# A minibinder against a Providencia TorD/DmsD family chaperone

The target is a TorD/DmsD family molecular chaperone from Providencia.

Target sequence: MRNDQSIITDTQLQLEPSETVVTLKLLYQLFFFEPNAILLKEVCSSGILLYWQEKLGNDCSVLENYLFDENVLDKLQADHLSLFVGIGMPLAPPWGSVYLDEENLLFRSSTYQWIAFLEEHKFRYILDEKQPQDHIGLMLSVLATLWQKIMDPNLKGEDKEYYKHATRIVLYEHLLTWEERFCQLVYQNTKTPVYRLAGEITHIVVNMLARELQVQRTMTKLFF

Starting binder: SNMRVELEVSERRLPDGRVYVAIHISLRINGNHVIIVKRLIVKRFESVEVRVDGDDRIITIRVDDGRRIVDIRYRVHSSGDVEVLN

Predicted starting complex, target first:
């Protein structure tokens, strides 16, 4: 059995609060939307992916050269399609119920538990028809929103603890259950260094948040 | 009450001259986090406007669909409920 520590080995990395929120928002964009020229420009101008390459001890020149390739957008769009959209089953299905349901179907009990969490915490999504709300990108967007509130210096006391508690629920009940397997599939099946890095960063950041909030990952039976 | 609106619009010109537009609107109203994601293929993206209507917000996405200017509108109620307008 191959050692899967290549994604996990940098769990001791730390981020500034603003870097964490920006990273989560970028991952949301990379997973949830088809890549486009505006996203590529933001990736390049923000430097956040090159920042992560450096923190992981990797050669930044490979990613840099890749991002300026004239065909980069087409390659990212093809990779996004095969990984997360597909005709039939994507290579790294981005919905929690695919991993947690015995039949690998959408809109199962875990999906409705997540929707209940969203409703309780006043998250209202207006999405195109048939998009399940337990998409990894949407969960990362929720984490970005919650973390931004936790790090707001003007938020104190019970209000701050409310958001910490909500974040613990997202991590413990809804995301840590399947996120590692999702990130492994992204890492294993991606054809681009961008999505390889996105998978690595997602796992590292989610575990960092769990560590910060003292949330333990529990073993969950997966069906995908 | 204070309303914070975050708007992200991305556009991509397709080979046939049309525009793929992805619109992400995030607003907070009375403790609700309302997120609207709309994806369109149109001749031209014109604008997104947010108008105050009492305690509610009217969001208007204006596009040129190749035949006429079309408004896609939402009413975001102060409760956080969202109504699609025609």
């Amino acid at each position: 059995m191959r050692n899967d520590q290549s994604i996990i080995t940098d769990t001791q990395l730390q981020l500034e609060p603003s870097e964490t929120v920006v990273t989560l928002k970028l991952l949301y964009q990379l997973f949830f939307f088809e890549p486009n020229a505006i996203l590529l420009k933001e990736v390049c101008s923000s430097g956040i992916l090159l920042y992560w390459q450096e923190k992981l001890g990797n050669d930044c020149s490979v990613l840099e050269n890749y991002l300026f390739d004239e065909n980069v957008l087409d390659k990212l769009q093809a990779d996004h399609l095969s990984l997360f959209v597909g005709i039939g089953m994507p290579l790294a299905p981005p919905w929690g119920s695919v991993y947690l349901d015995e039949e690998n179907l959408l809109f199962r009990s875990s999906t409705y538990q997540w929707i209940a969490f969203l409703e309780e915490h006043k998250f209202r999504y207006i999405l195109d028809e048939k998009q399940p709300q337990d998409h990894i990108g949407l969960m990362l967007s929720v984490l970005a929103t919650l973390w931004q509130k936790i790090m707001d210096p003007n938020l104190k006391g019970e209000d701050k603890e409310y958001y910490k508690h909500a974040t613990r629920i997202v991590l413990y009940e809804h995301l840590l259950t399947w996120e590692e397997r999702f990130c492994q599939l992204v890492y294993q099946n991606t054809k681009t260094p961008v999505y390889r890095l996105a998978g690595e960063i997602t796992h590292i950041v989610v575990n960092m948040l769990a560590r910060e909030l003292q949330v333990q990952r529990t073993m969950t039976k997966l069906f995908f | 009450s204070n309303m914070r609106v975050e708007l992200e619009v991305s556009e991509r010109r397709l080979p046939d001259g049309r525009v793929y537009v992805a619109i992400h609107i995030s607003l907070r109203i009375n403790g609700n986090h309302v997120i609207i994601v709309k994806r369109l293929i149109v001749k031209r993206f014109e604008s997104v406007e947010v108008r105050v209507d009492g305690d509610d917000r009217i969001i208007t996405i204006r596009v040129d669909d190749g035949r006429r200017i079309v408004d896609i509108r939402y009413r975001v109620h102060s409760s956080g409920d969202v109504e699609v307008l025609n």

Every structure and outcome here was predicted by computer, and none was measured at the bench.

## Around target F32 and Q29

The first variant carried R39S, on the binder's strand 3. The arginine had hydrogen-bonded to the backbone of target F32 and leaned against target F33. The predicted effect on binding was neutral, so the starting design remained the baseline. S39 only grazed target D128, while binder K38 gained a salt bridge to D128 and binder R12 met target Q77. These gains may have offset the loss, or the arginine may have contributed little.

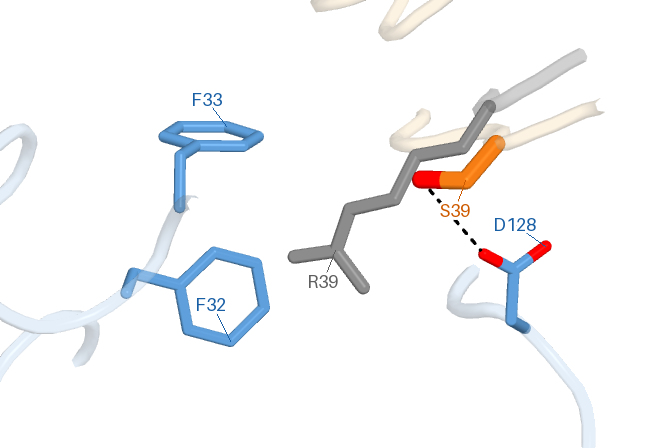
R39S near target F32, F33 and D128, with the old side chain in gray, the new one in orange and target residues in blue. Here and below, any dashes link polar atoms that lie close in one sampled model; a bond that most other predictions lack is treated as absent in the text.

E8D shortened a strand 1 glutamate that had just brushed target Q29. This binder was expected to bind about as avidly as the baseline and was not kept. D8 had no lasting target contact, and there had probably been little to lose.

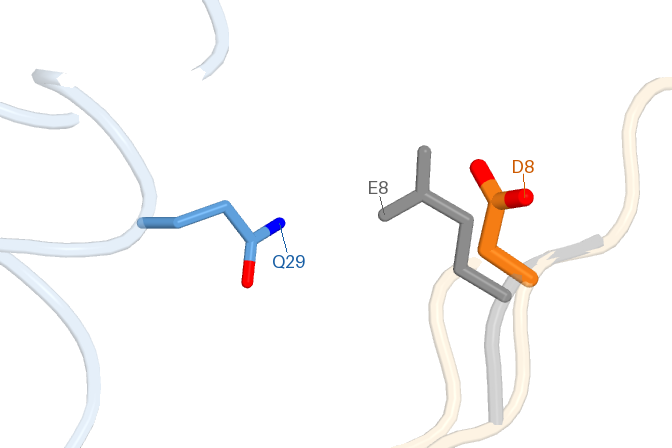
E8D beside target Q29.

R39L put leucine in place of the arginine that reached target F32 and F33. Modelled target engagement was comparable to the baseline, which stayed. L39 kept the contact with F33 but lost the hydrogen bond, and the bridge from binder K38 to target D128 appeared again. The arginine side chain looked dispensable.

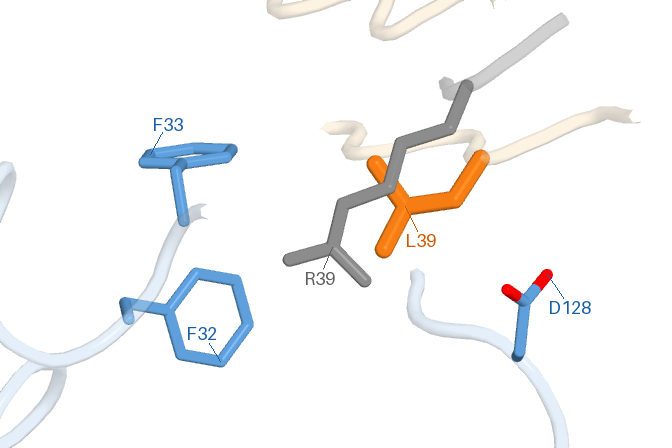
R39L with target F32, F33 and D128.

## The target's F33 and E34 loop

A22Q changed a strand 2 alanine that had made no regular contact with the target. The swap was predicted to be strongly favorable for binding and became the baseline. Q22 lay against target F33 and E34 and hydrogen-bonded to the E34 backbone. Binder Y20 also settled against E34, and binder S10 against target N36. Glutamine probably spanned a gap that alanine could not, bringing a polar tip to the loop's backbone.

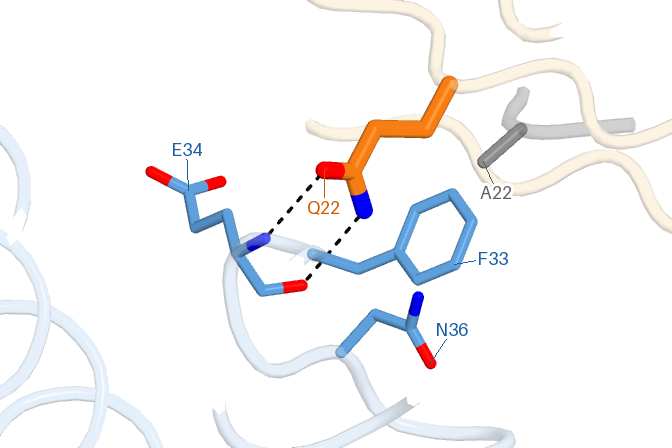
A22Q with target F33, E34 and N36.

Next came R39P. In the new baseline, R39 hydrogen-bonded to the target F32 backbone and held target D128 through both a salt bridge and its own backbone. The variant was expected to bind far less avidly and was dropped. It could not be placed on the target with confidence. Proline lacks a backbone NH and restricts the chain's shape, so it may have disrupted the end of the strand in a way serine and leucine had not.

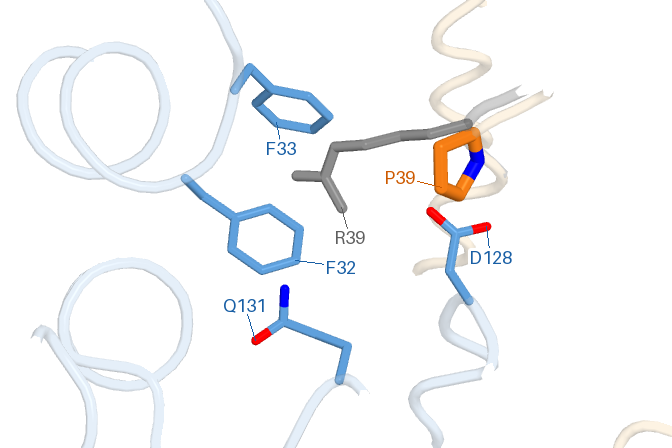
R39P overlaid on the earlier design's pose, with target F32, F33, D128 and Q131.

## Strand 3 along target K122 to D128

H33F replaced a binder histidine that paired, backbone to backbone, with target K122 and R124 and rested against target F123 and T145. Predicted engagement was about the same, and the baseline stood. The phenylalanine kept those contacts and also reached target K149 and Y163. Touching more of the target evidently did not guarantee a gain.

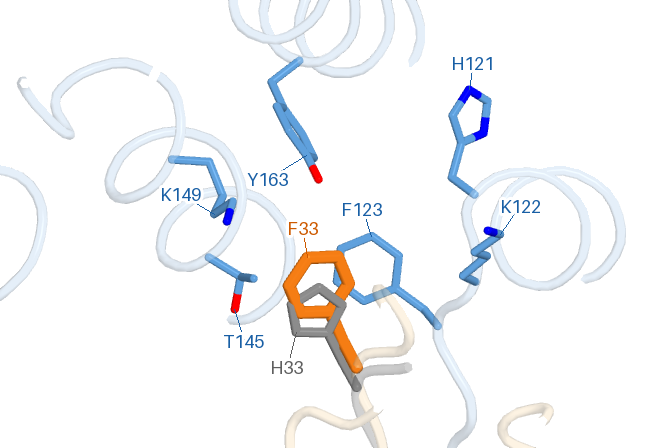
H33F among target H121, K122, F123, T145, K149 and Y163.

R39I again removed the arginine that bonded to target F32 and D128. Its computed effect on binding was unfavorable, and it was set aside. I39 made no sustained contact, and binder Y20 lost its contact with target E34 while Q22 lost its hydrogen bond there. Since serine and leucine had been tolerated, though on an earlier baseline, isoleucine's branching next to the backbone may have been the trouble.

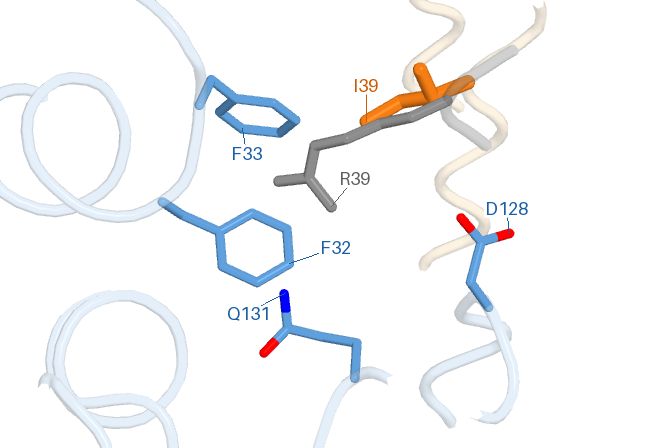
R39I with target F32, F33, D128 and Q131.

I35V trimmed a binder residue that formed backbone hydrogen bonds with target R124 and I126 and sat against target Y125. This binder was predicted to bind more avidly and became the baseline. V35 kept the same partners, and binder K38 gained its bridge to target D128. That bridge had also appeared in neutral variants, so the contacts did not explain the gain. The smaller side chain may simply have let the strands fit together better.

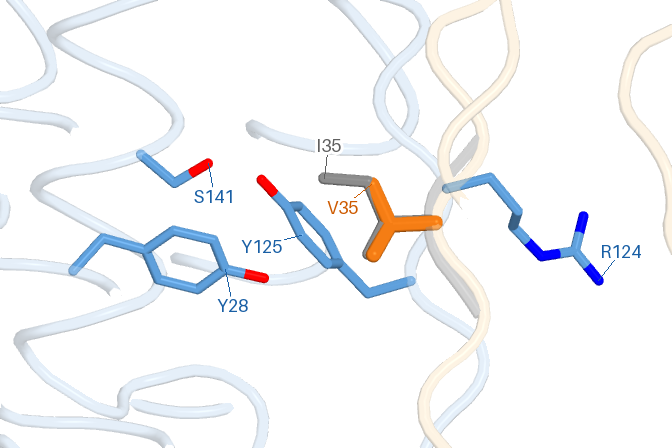
I35V with target Y28, R124, Y125 and S141.

## Strand 2 and the turn into strand 3

Y20W+H24A+N32D made three swaps together. Binder Y20 had touched target E34, and N32 had touched target K122. H24 had hydrogen-bonded to target Y28 and nestled against Y28 and F33. Modelled engagement fell far below the baseline, and the variant was discarded. W20 still met E34 and D32 formed a salt bridge with target R124, but A24 retained only F33, and binder S10 lost its hydrogen bond to target N36. Losing the hold on Y28 was a plausible cause, although no variant tested H24A alone.

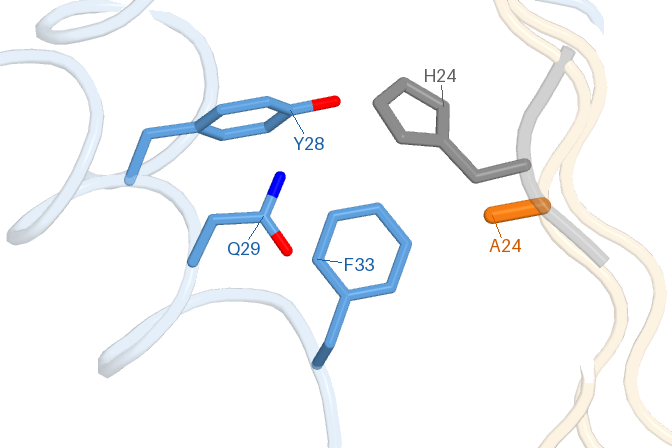
H24A with target Y28, Q29 and F33.

Y20L exchanged the tyrosine lying against target E34 for leucine. The predicted effect was unfavorable for binding, so Y20 stayed. L20 hardly reached E34, and binder Q22 lost its hydrogen bond to that residue's backbone. The aromatic ring may have helped steady this edge of the interface.

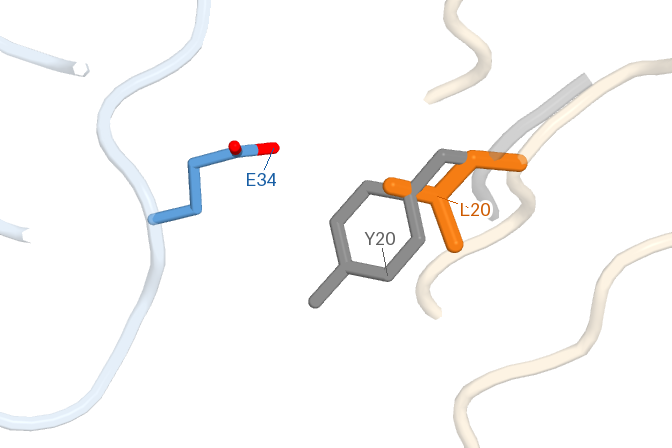
Y20L beside target E34.

G31W placed tryptophan at a binder loop glycine that had only skimmed target K122. The variant was expected to bind less avidly than the baseline and was not kept. Despite its size, W31 made only glancing contact with target K122 and Y163. Glycine allows backbone angles that other residues resist, so the swap may have strained the turn for little return.

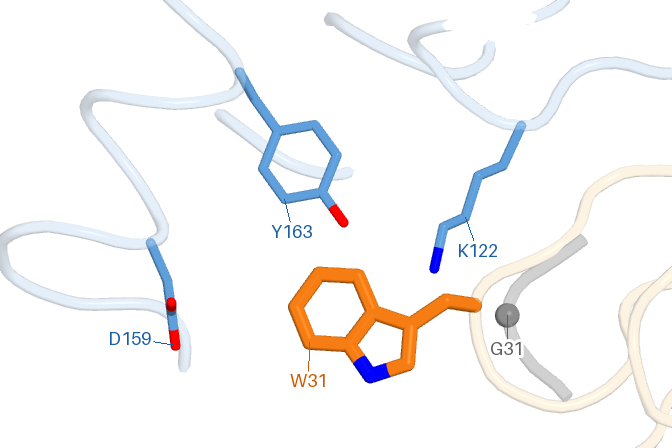
G31W near target K122, D159 and Y163.

## The strand pairing and its flanks

R12Q+R39I+G80E changed three separate strands. Binder R12 had formed a salt bridge with target E34, R39 had bonded to target F32 and D128, and G80 had faintly touched target R124. Predicted engagement was greatly reduced, and the baseline was unchanged. No reliable bound arrangement emerged. R39I had already been unfavorable alone, and losing the R12 bridge or a glycine may have added to the cost, but the shares could not be separated.

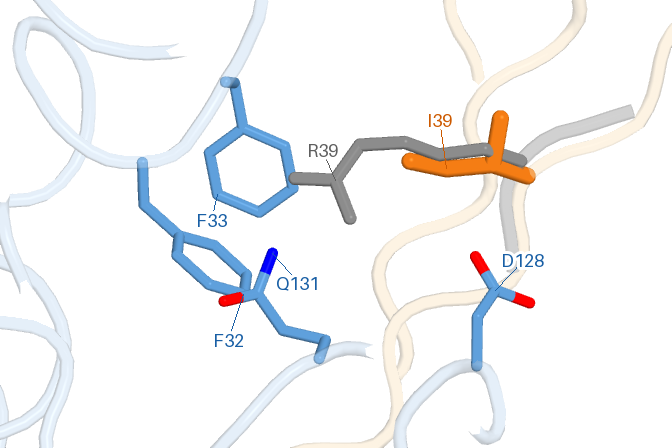
R39I overlaid on the earlier design's pose, with target F32, F33, D128 and Q131.

R28E+H33F+V37I followed. Binder R28 had been in marginal contact with target T145 and Q148. H33 had paired with target K122 and R124 and touched F123, while V37 had paired with target I126 and fitted against F32, F33 and L127. The combination was predicted to be favorable for binding and became the baseline.

E28 formed a salt bridge with target K149, the new binder F33 added target T145, K149 and Y163, and I37 kept valine's partners. Binder E6 gained a bridge to target K25, and S10 shifted its packing from target N36 to I38. The Y20 contact and Q22 hydrogen bond with target E34 were lost, so neither seemed indispensable. An acid near K149 made chemical sense, but no single swap could be credited, and H33F alone had been neutral on an earlier baseline.

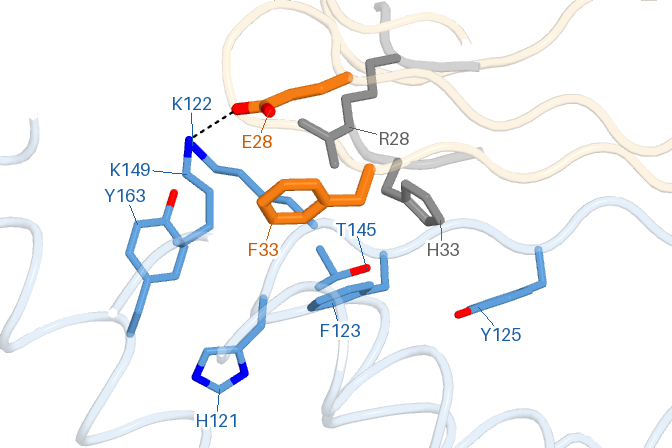
H33F and R28E with target H121, K122, F123, Y125, T145, K149 and Y163.

R39M replaced an arginine whose only remaining contact was a backbone hydrogen bond to target D128. The binder was expected to bind as avidly as the baseline, which was retained. M39 preserved that bond and touched target F33, while binder E6 lost its bridge to target K25. Flexible and unbranched, methionine probably accommodated the same backbone shape.

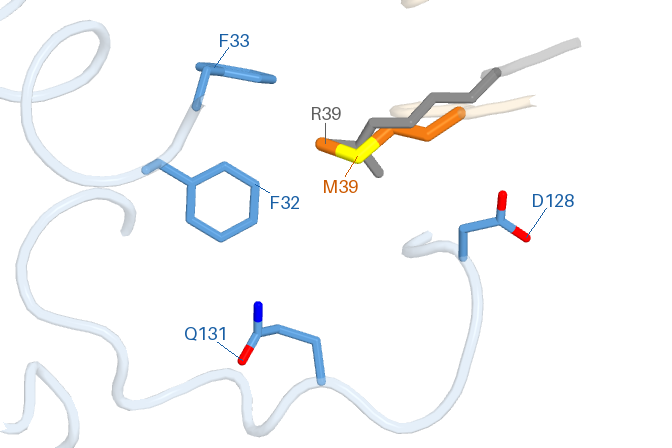
R39M with target F32, F33, D128 and Q131.

N32H changed the binder asparagine resting against target K122. Modelled engagement was comparable to the baseline, and the swap was not adopted. H32 rested against the same lysine, suggesting that either polar side chain could serve.

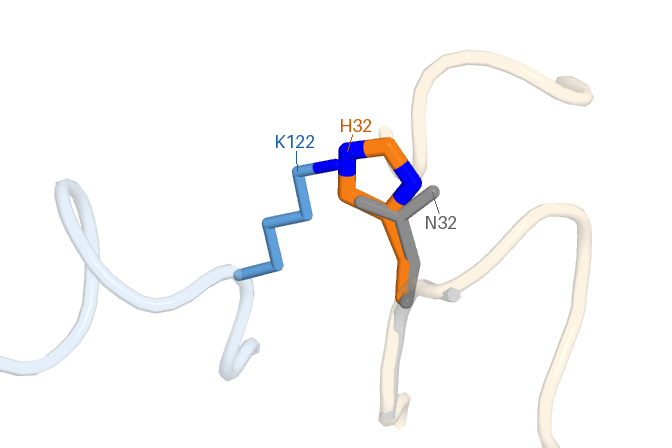
N32H beside target K122.

## The interface as a whole

The best design carried A22Q+R28E+H33F+I35V+V37I. It was predicted to bind far better than the starting design, with a confidently modelled interface.

Final binder: SNMRVELEVSERRLPDGRVYVQIHISLEINGNFVVIIKRLIVKRFESVEVRVDGDDRIITIRVDDGRRIVDIRYRVHSSGDVEVLN

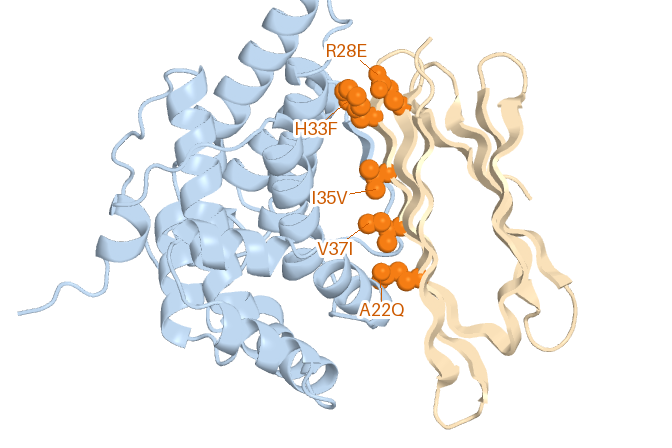
The final complex, with the target in pale blue, the binder in pale orange and side chains that differ from the start as orange spheres.

The predictions favored a binder strand paired along target K122 to I126 through the backbones of binder positions 33, 35 and 37. Position 33 accepted histidine or phenylalanine against target F123. Position 35 did better with valine than isoleucine beside target Y125, and position 37 carried a branched hydrophobic residue against target F32, F33 and L127.

On strand 2, glutamine at 22, reaching the target's F33 loop, gave the largest predicted gain from a single swap. Tyrosine at 20 was preferred to leucine, and H24 against target Y28 looked worth keeping. Opposite charges lined the edges, with binder E6, E28, K38 and D81 facing target K25, K149, D128 and R124, respectively, though no bridge's value was isolated.

The predictions argued against tryptophan in place of binder G31 and against proline or isoleucine at position 39, where arginine, serine, leucine and methionine were all tolerated.